# A nanobody against protein phosphatase 5, swap by swap

The starting design is a 121-residue nanobody that sits across a helical surface of its target, a sequence from the protein phosphatase 5 catalytic subunit.

Target: AKDYENAIKFYSQAIELNPSNAIYYGNRSLAYLRTECYGYALADATRAIELDKKYIKGYYRRAASNMALGKFRAALRDYETILSGSVGQGEGPGP

Starting nanobody: QVQLQESGGGLVQAGGSLRLSCAASGRTFSIEVVGWFRQAPGKEREFVAAILISSGSTNYADSVKGRFTISRDNAKNTVYLQMNSLKPEDTAVYYCAAVTDLYSPSPHTYWGQGTQVTVSS

Folding the sequences together gives this model.
């Protein structure tokens, strides 16, 4: 728990220095998820996606946040995005 | 690790029905969502249906609503796609896919190998 509280402090300081880095918001979102701050996690995941529509982990963070908040249809839309590869990642089916 | 195996594909006349199965093995307790996708020759892979494993909530592509039903049997770690009123346009390789480990720094996506569905007129 203390590791995630320290992560929140670190990424908050990083965001003050560079507020356009999607990864900082994605990582803070994960730390908020692990400390059960789901509203804050949702906001950070949303911000990360706004900054970089191809940041696949942002969609994972938003889906997790919405699942925890009981917003299952919203989470499903993000899972569809992840699975379809619409963020340019190209997670293709095998074979 | 999660492994997914589709089954139930085949040749069917238009208007007919098929049920596809997606059997999961490995760390199945970590699966959050299972979806079905399909890809016809020369076309992009497209979403068909998905189900949240914990809640049972579902979503469908508009082209299959009212004809296809996704369901789950958590005791068997299997997700089904019941396909009714099949049309030649449904002809494709059908893939199941899963997302796991949602709260991990590195969540994972897994895909099955696919099962062919062919709908003749």
């Amino acid at each position: 728990a203390k590791d995630y509280e320290n992560a929140i402090k670190f990424y908050s300081q990083a965001i003050e220095l560079n507020p356009s880095n999607a990864i900082y918001y994605g990582n803070r979102s994960l730390a908020y998820l692990r400390t059960e701050c789901y509203g804050y996690a949702l906001a950070d995941a949303t911000r990360a996606i706004e900054l970089d529509k191809k940041y696949i982990k942002g969609y994972y963070r938003r889906a997790a946040s919405n699942m925890a908040l009981g917003k299952f249809r919203a989470a499903l839309r993000d899972y569809e995005t992840i699975l379809s590869g619409s963020v340019g990642q190209g997670e293709g089916p095998g074979p | 690790q999660v492994q997914l195996q589709e089954s139930g594909g085949g040749l069917v006349q238009a208007g007919g029905s098929l049920r596809l199965s997606c059997a999961a093995s490995g760390r199945t307790f970590s699966i959050e969502v299972v979806g079905w996708f399909r890809q016809a020759p020369g076309k992009e892979r497209e979403f068909v249906a998905a189900i949240l494993i914990s809640s049972g909530s579902t979503n469908y592509a508009d082209s299959v609503k009212g004809r296809f039903t996704i369901s789950r049997d958590n005791a068997k770690n299997t997700v089904y796609l019941q396909m009714n009123s099949l049309k030649p346009e449904d002809t494709a390789v059908y893939y199941c896919a899963a997302v796991t480990d949602l709260y991990s720094p590195s969540p994972h996506t897994y895909w099955g190998q696919g099962t062919q569905v062919t709908v003749s007129s």

Numbering runs sequentially along each chain, with no antibody scheme. The nanobody's CDR3 loop covers much of the site: V99 rests against target Y60, Y79 and L83, L102 meets target A64 and Y79, and the backbone at S104 and P105 hydrogen-bonds to target R61. From CDR2, L52 lies among target M67, F72, L76 and Y79, while framework residues F37 and W111 lean on target L83.

All structures here, and all verdicts on whether binding rises, falls or holds, are computed rather than measured. Each round applies a pair of script-chosen swaps to the current lead, the best design so far.

## CDR3 and the surface around target R61

Round 1 makes Y103F and S106R, and the variant is predicted to bind about as strongly as the start. F103 keeps the tyrosine's contacts with target L33 and A64, adding target A68 and a backbone hydrogen bond to target R34. R106 finds no lasting partner, and P105 loses its backbone bond to target K57. The starting design remains the current lead.

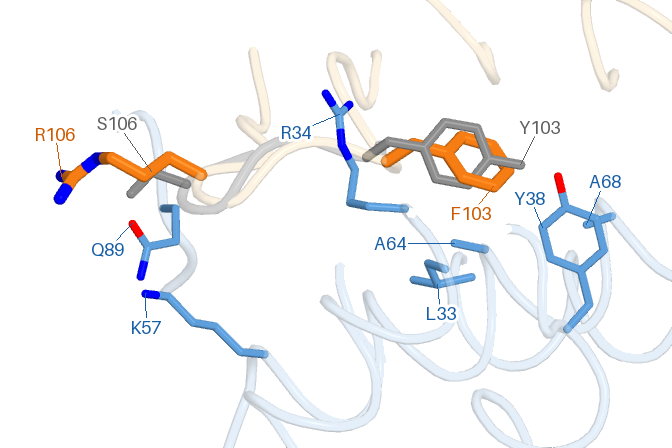
Y103F and S106R near target L33, R34, K57, A64 and A68, with old side chains gray, new ones orange and target residues blue. Each close-up shows one of several predicted models, with close polar atoms joined by dashes; the text goes by what most predictions agree on, which may be fewer bonds.

Round 2 brings L102I and S104W. Judged against the current lead, the variant's modelled hold is far firmer. I102 reaches target Y60 as well as A64 and Y79. W104 keeps the backbone bond to target R61 and lays its ring against target R34, a common pairing for tryptophan and arginine. Either swap could supply the gain by burying more surface, and both are carried forward.

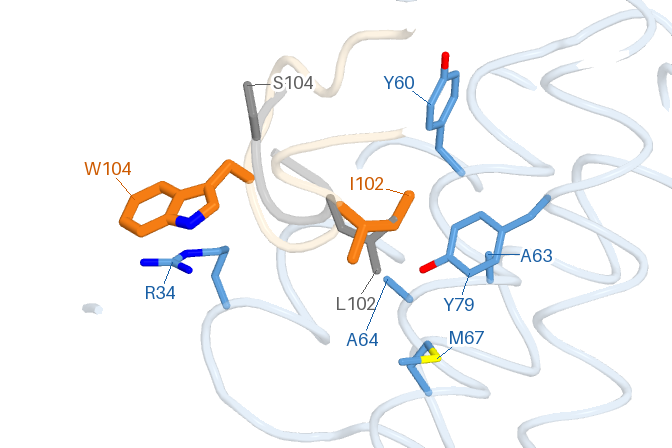
L102I and S104W with target R34, Y60, A64 and Y79.

Round 3 flags I102A and P105L, predicted to be far looser than the current lead. Alanine gives up the isoleucine's contacts with target Y60, A64 and Y79. L105 merely grazes target R34, where proline rested on target L30 and bonded through its backbone to target R61. The loop seems to lose support at both positions, and the pair is dropped.

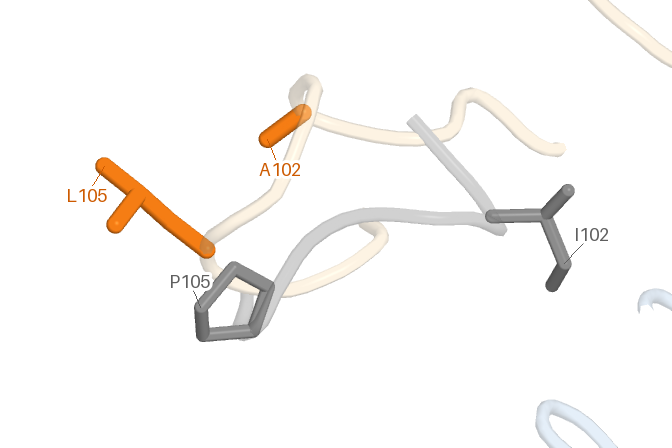
I102A and P105L, with the old binder laid onto the new pose and no target residue near enough to draw.

In round 4, A98P and H108E are worth a look, because they are predicted to impair binding severely. A98 only brushed target L83, while H108 lay against target E91 and G92. The variant cannot be placed reliably, so explanations are guesses: proline may distort the base of CDR3, or glutamate may repel target E91. Neither is kept.

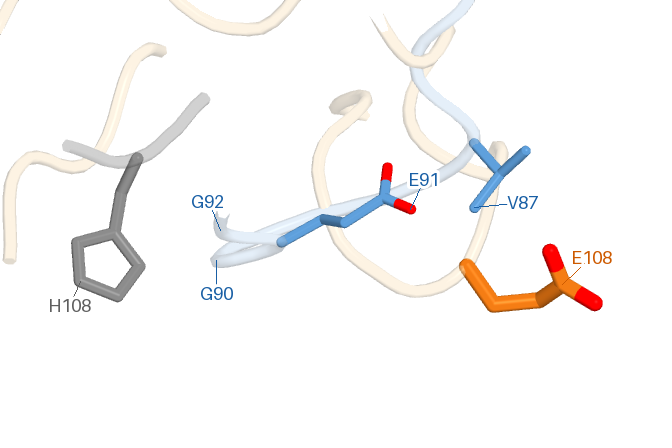
H108E near target G90, E91 and G92, with the variant laid onto the earlier design's pose.

## The hydrophobic face from target F72 to L83

Here's what L52I and T109K do in round 5: they raise predicted affinity. I52 touches the same target residues as leucine did. K109 stays against target L83, but trades the threonine's hydrogen bonds with target G90 and E91 for one to the backbone of target I82. Gripping a helix may be worth more than gripping a glycine-rich tail, though I52 could also fit better. This becomes the current lead.

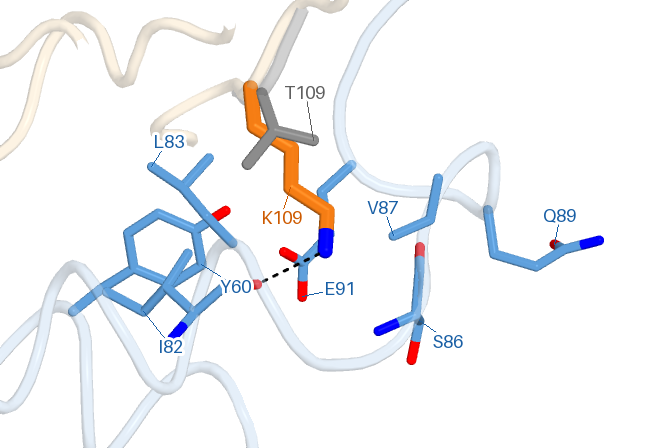
T109K with target I82, L83, S86 and E91.

When introduced in round 6, S55N and V99Y sharply impair computed binding. S55 sat against target F72, and V99 was tucked among target Y60, Y79 and L83. No dependable arrangement emerges for the variant. A tyrosine may simply be too large for the space that valine fills, and the current lead stands.

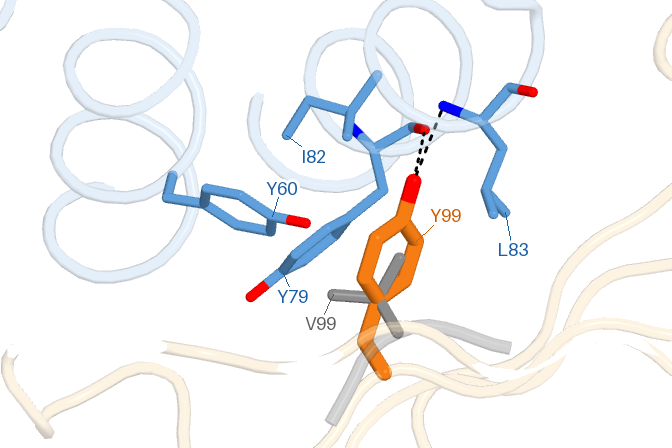
V99Y among target Y60, Y79, I82 and L83.

## CDR1 and the CDR3 prolines

Round 7's E32N and S106D variant is expected to bind much less strongly. Position 32 makes only glancing contact before and after. D106 forms a salt bridge with target K57, where serine had no regular partner, but W104 loses its backbone bond to target R61. The new charge pair may pull the loop out of position. Both swaps are discarded.

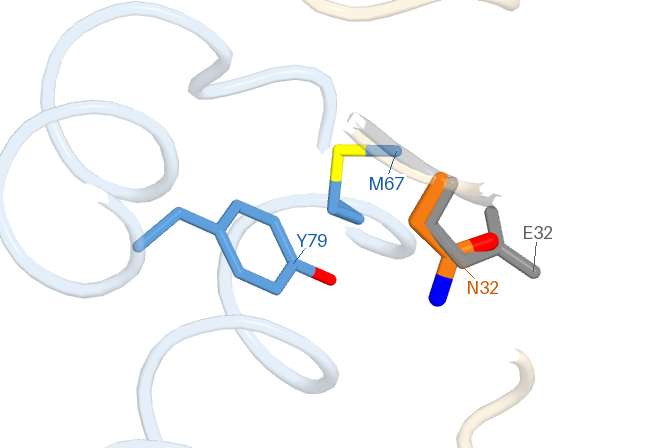
E32N beside target M67 and Y79.

Round 8 tries P105A and P107D, and the predicted hold is far looser than the current lead's. A105 lets go of target L30 and R61. D107 stays on target Y60 and gains a salt bridge to target R61, yet I52 and I102 both slip off target Y79. Prolines restrict a backbone, so removing them plausibly costs the loop its shape. The current lead keeps both prolines.

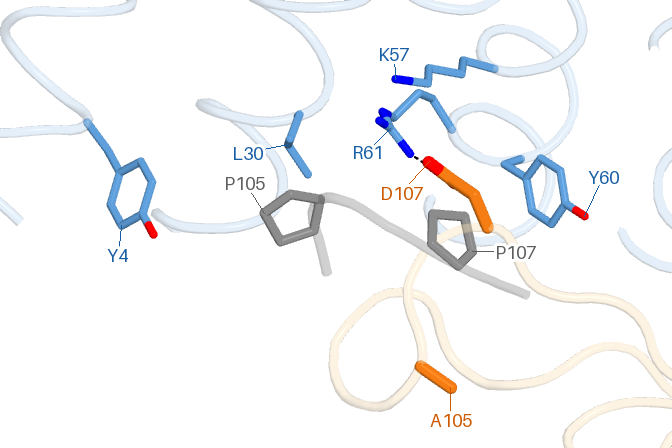
P105A and P107D with target L30, K57, Y60 and R61.

## CDR2 and the helix carrying target Y79

Round 9 flags E32D and A50L, predicted to be tighter than the current lead. D32 remains at the fringe, just brushing target M67 and Y79. Where A50 scarcely reached target L76, leucine settles against target L76, Y79 and E80. Filling that gap is the likelier explanation, although the swaps are not tested separately. Both join the current lead.

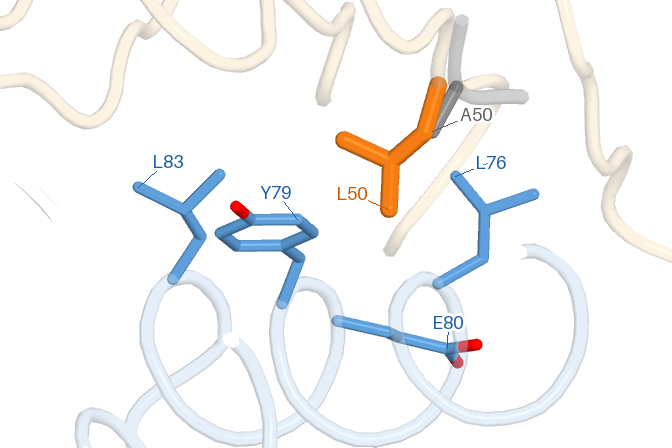
A50L with target L76, Y79, E80 and L83.

Round 10's I52R and I102A deserve a look, because they greatly weaken modelled binding. R52 retains target M67 but loses target F72, L76 and Y79, an oily patch that probably suits a charged group poorly. A102 keeps target Y79 while falling short of target Y60, A63 and A64. New contacts from Y103 and P105 apparently cannot compensate, so the isoleucines stay.

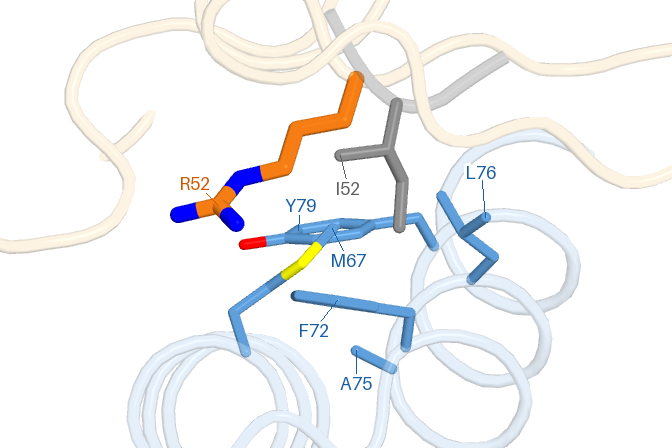
I52R with target M67, F72, L76 and Y79.

Here's what S57W and K109M do in round 11: they leave predicted affinity about where it was. W57 keeps the serine's contact with target F72 and extends to target R73. M109 still touches target L83 but loses target I82, including the hydrogen bond that lysine can donate. A gain and a loss may cancel, or neither may matter much. The current lead is unchanged.

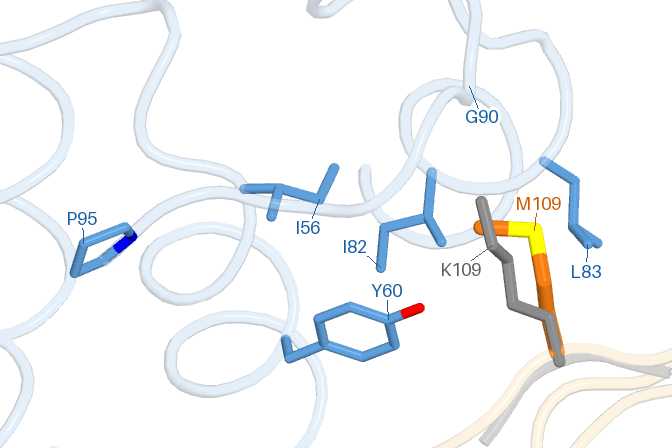
K109M near target Y60, I82 and L83.

## The CDR3 tip and the CDR2 strand

When introduced in round 12, D32W and P105K impair predicted binding. W32 reaches target A64, but K105 only skims target Y4, L30 and R34 and lacks the proline's backbone bond to target R61. I102 also comes away from target Y60, A64 and Y79, suggesting that one or both swaps displace CDR3. The pair is set aside.

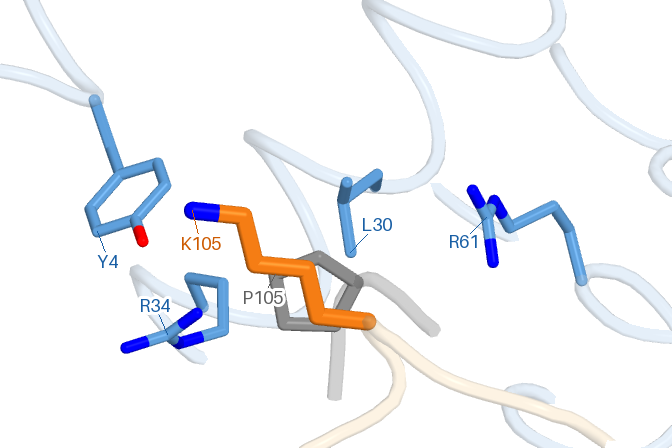
P105K with target Y4, L30, R34 and R61.

Round 13's V33T and P107L variant is predicted to bind far less strongly. V33 rested on target Y79 and P107 on target Y60, but the new complex is too uncertain to read. Threonine may put a hydroxyl in an unwelcoming spot, or leucine may relax a turn that proline held. Neither goes forward.

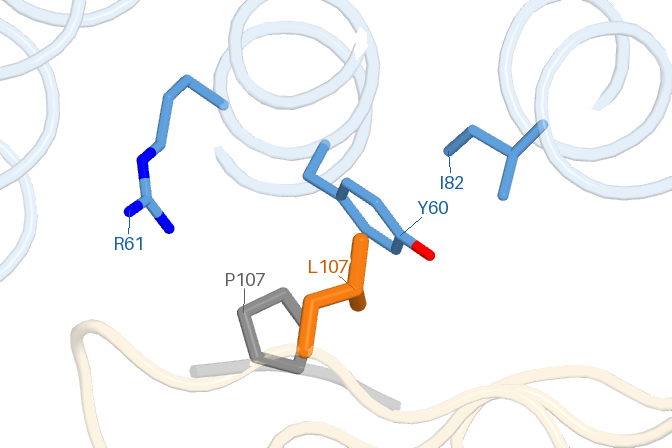
P107L near target Y60, R61 and I82, with the variant laid onto the earlier design's pose.

Round 14 pairs L50V with P107D. Against the current lead, the computed hold is much looser. The shorter V50 reaches target L76 but no longer target Y79 or E80. D107 has no consistent partner this time, and W104 loses its backbone bond to target R61. Both loops appear to suffer, and the variant is dropped.

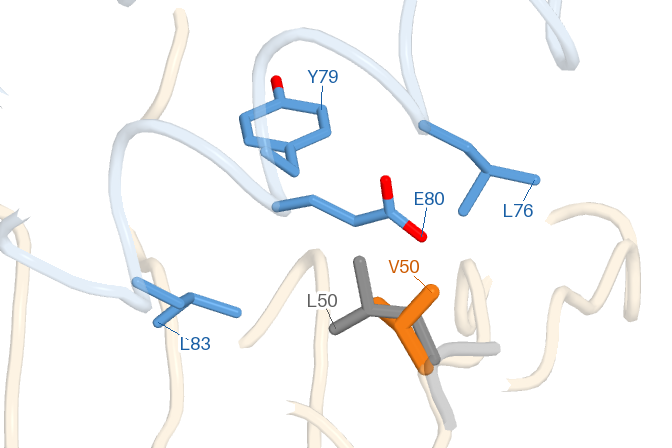
L50V with target L76, Y79, E80 and L83.

Round 15 flags A98E and P105I, expected to be far looser than the current lead. With no trustworthy placement, contacts cannot explain the result. The swaps put a charge at the base of CDR3, near target L83, and remove the proline that met target L30 and R61. Either might unsettle the loop, and neither is retained.

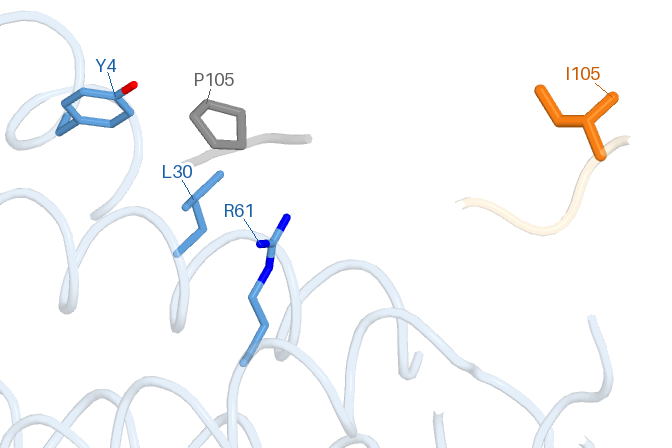
P105I near target Y4, L30 and R61, with the variant laid onto the earlier design's pose.

## The patch around target L76, Y79 and E80

In round 16, L50T and V99N merit a look, because they cut predicted binding steeply. T50 makes only faint contact with target L76 and E80 and leaves target Y79. N99 keeps the valine's neighbours and adds a hydrogen bond to target Y60. Burying an amide means stripping away its water, a cost that this bond may not repay. The current lead stays.

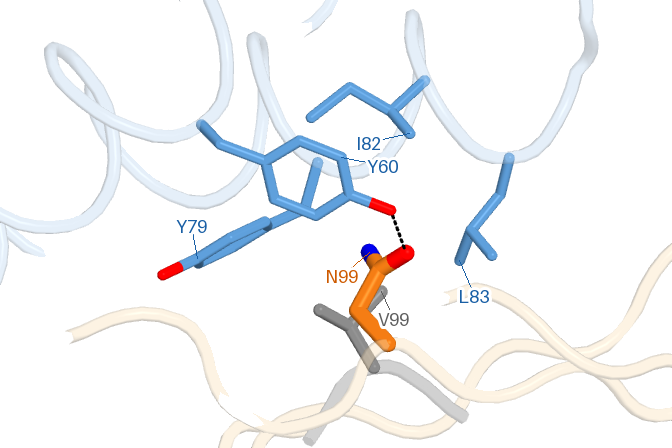
V99N among target Y60, Y79, I82 and L83.

Here's what L50R and N59T do in round 17: they lower predicted affinity a great deal. Both original residues touched target L76, with L50 also meeting target Y79 and E80. Arginine might look like a partner for that glutamate, but the variant yields no credible bound structure. Its length and charge may suit this mostly nonpolar space badly. The swaps are left behind.

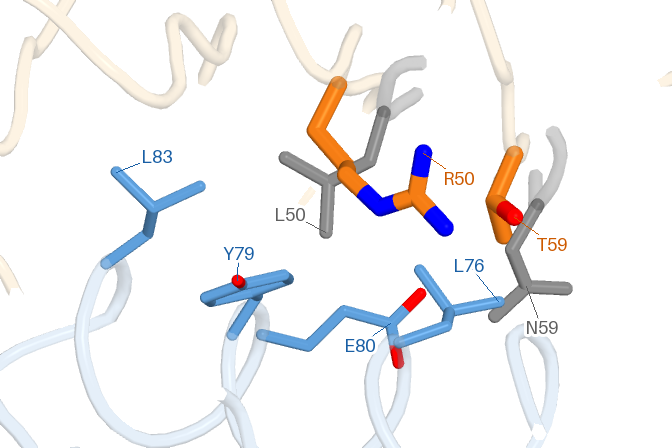
L50R and N59T with target L76, Y79, E80 and L83.

When introduced in round 18, L50F and I102V weaken modelled binding. F50 keeps the leucine's contacts and adds target L83, but F37 loses target S84, perhaps through crowding. V102 holds target A64 and Y79 while losing target Y60 and A63, as might be expected of a shorter side chain. The pair is not adopted.

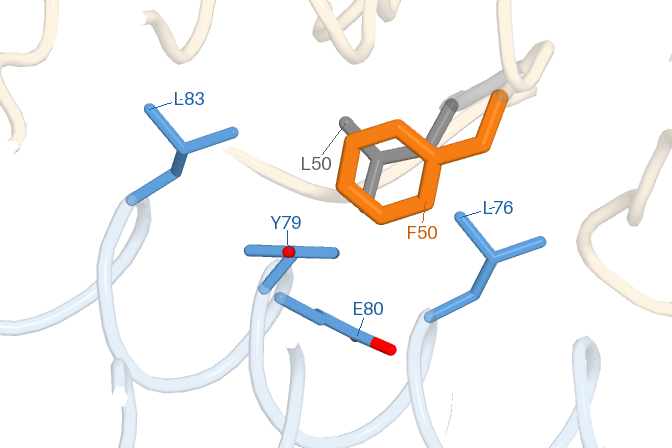
L50F with target L76, Y79, E80 and L83.

## The interface as a whole

The best design is the one from round 9, carrying E32D, A50L, L52I, L102I, S104W and T109K. It is predicted to bind far better than the start, and its interface is modelled with confidence.

Final nanobody: QVQLQESGGGLVQAGGSLRLSCAASGRTFSIDVVGWFRQAPGKEREFVALIIISSGSTNYADSVKGRFTISRDNAKNTVYLQMNSLKPEDTAVYYCAAVTDIYWPSPHKYWGQGTQVTVSS

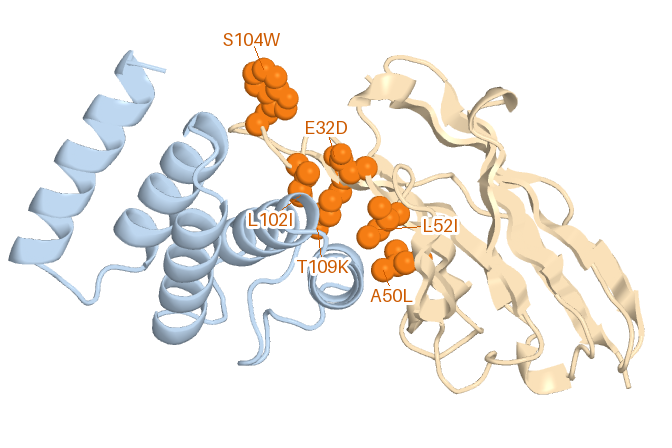
The whole final complex, with the target pale blue, the binder pale orange and side chains that differ from the start as orange spheres.

What does this target want? Because the swaps came in pairs, preferences at single positions are inferences. The predictions favor medium-sized aliphatic side chains around target Y79: leucine at nanobody position 50, isoleucine or leucine at 52, valine at 99 and isoleucine at 102. Size seems to matter, since variants that replace L50 with something smaller, bulkier or more polar all fall behind, as do those that shorten I102 or replace V99. Nearby, F37, A97 and W111 cover target L83.

Along CDR3, the predictions favor tryptophan at 104 against target R34, backbone hydrogen bonds to target R61, and prolines at 105 and 107 against target L30 and Y60. Lysine at 109 offers a hydrogen bond to target I82, although methionine there does about as well when paired with W57. Position 103 appears to accept either tyrosine or phenylalanine.

The predictions argue against replacing either proline, putting proline or glutamate at 98, or pushing arginine into the hydrophobic patch at 50 or 52. Variants that gain a salt bridge while losing other contacts also fare poorly. Above all, they favor close nonpolar packing and a CDR3 that keeps its shape.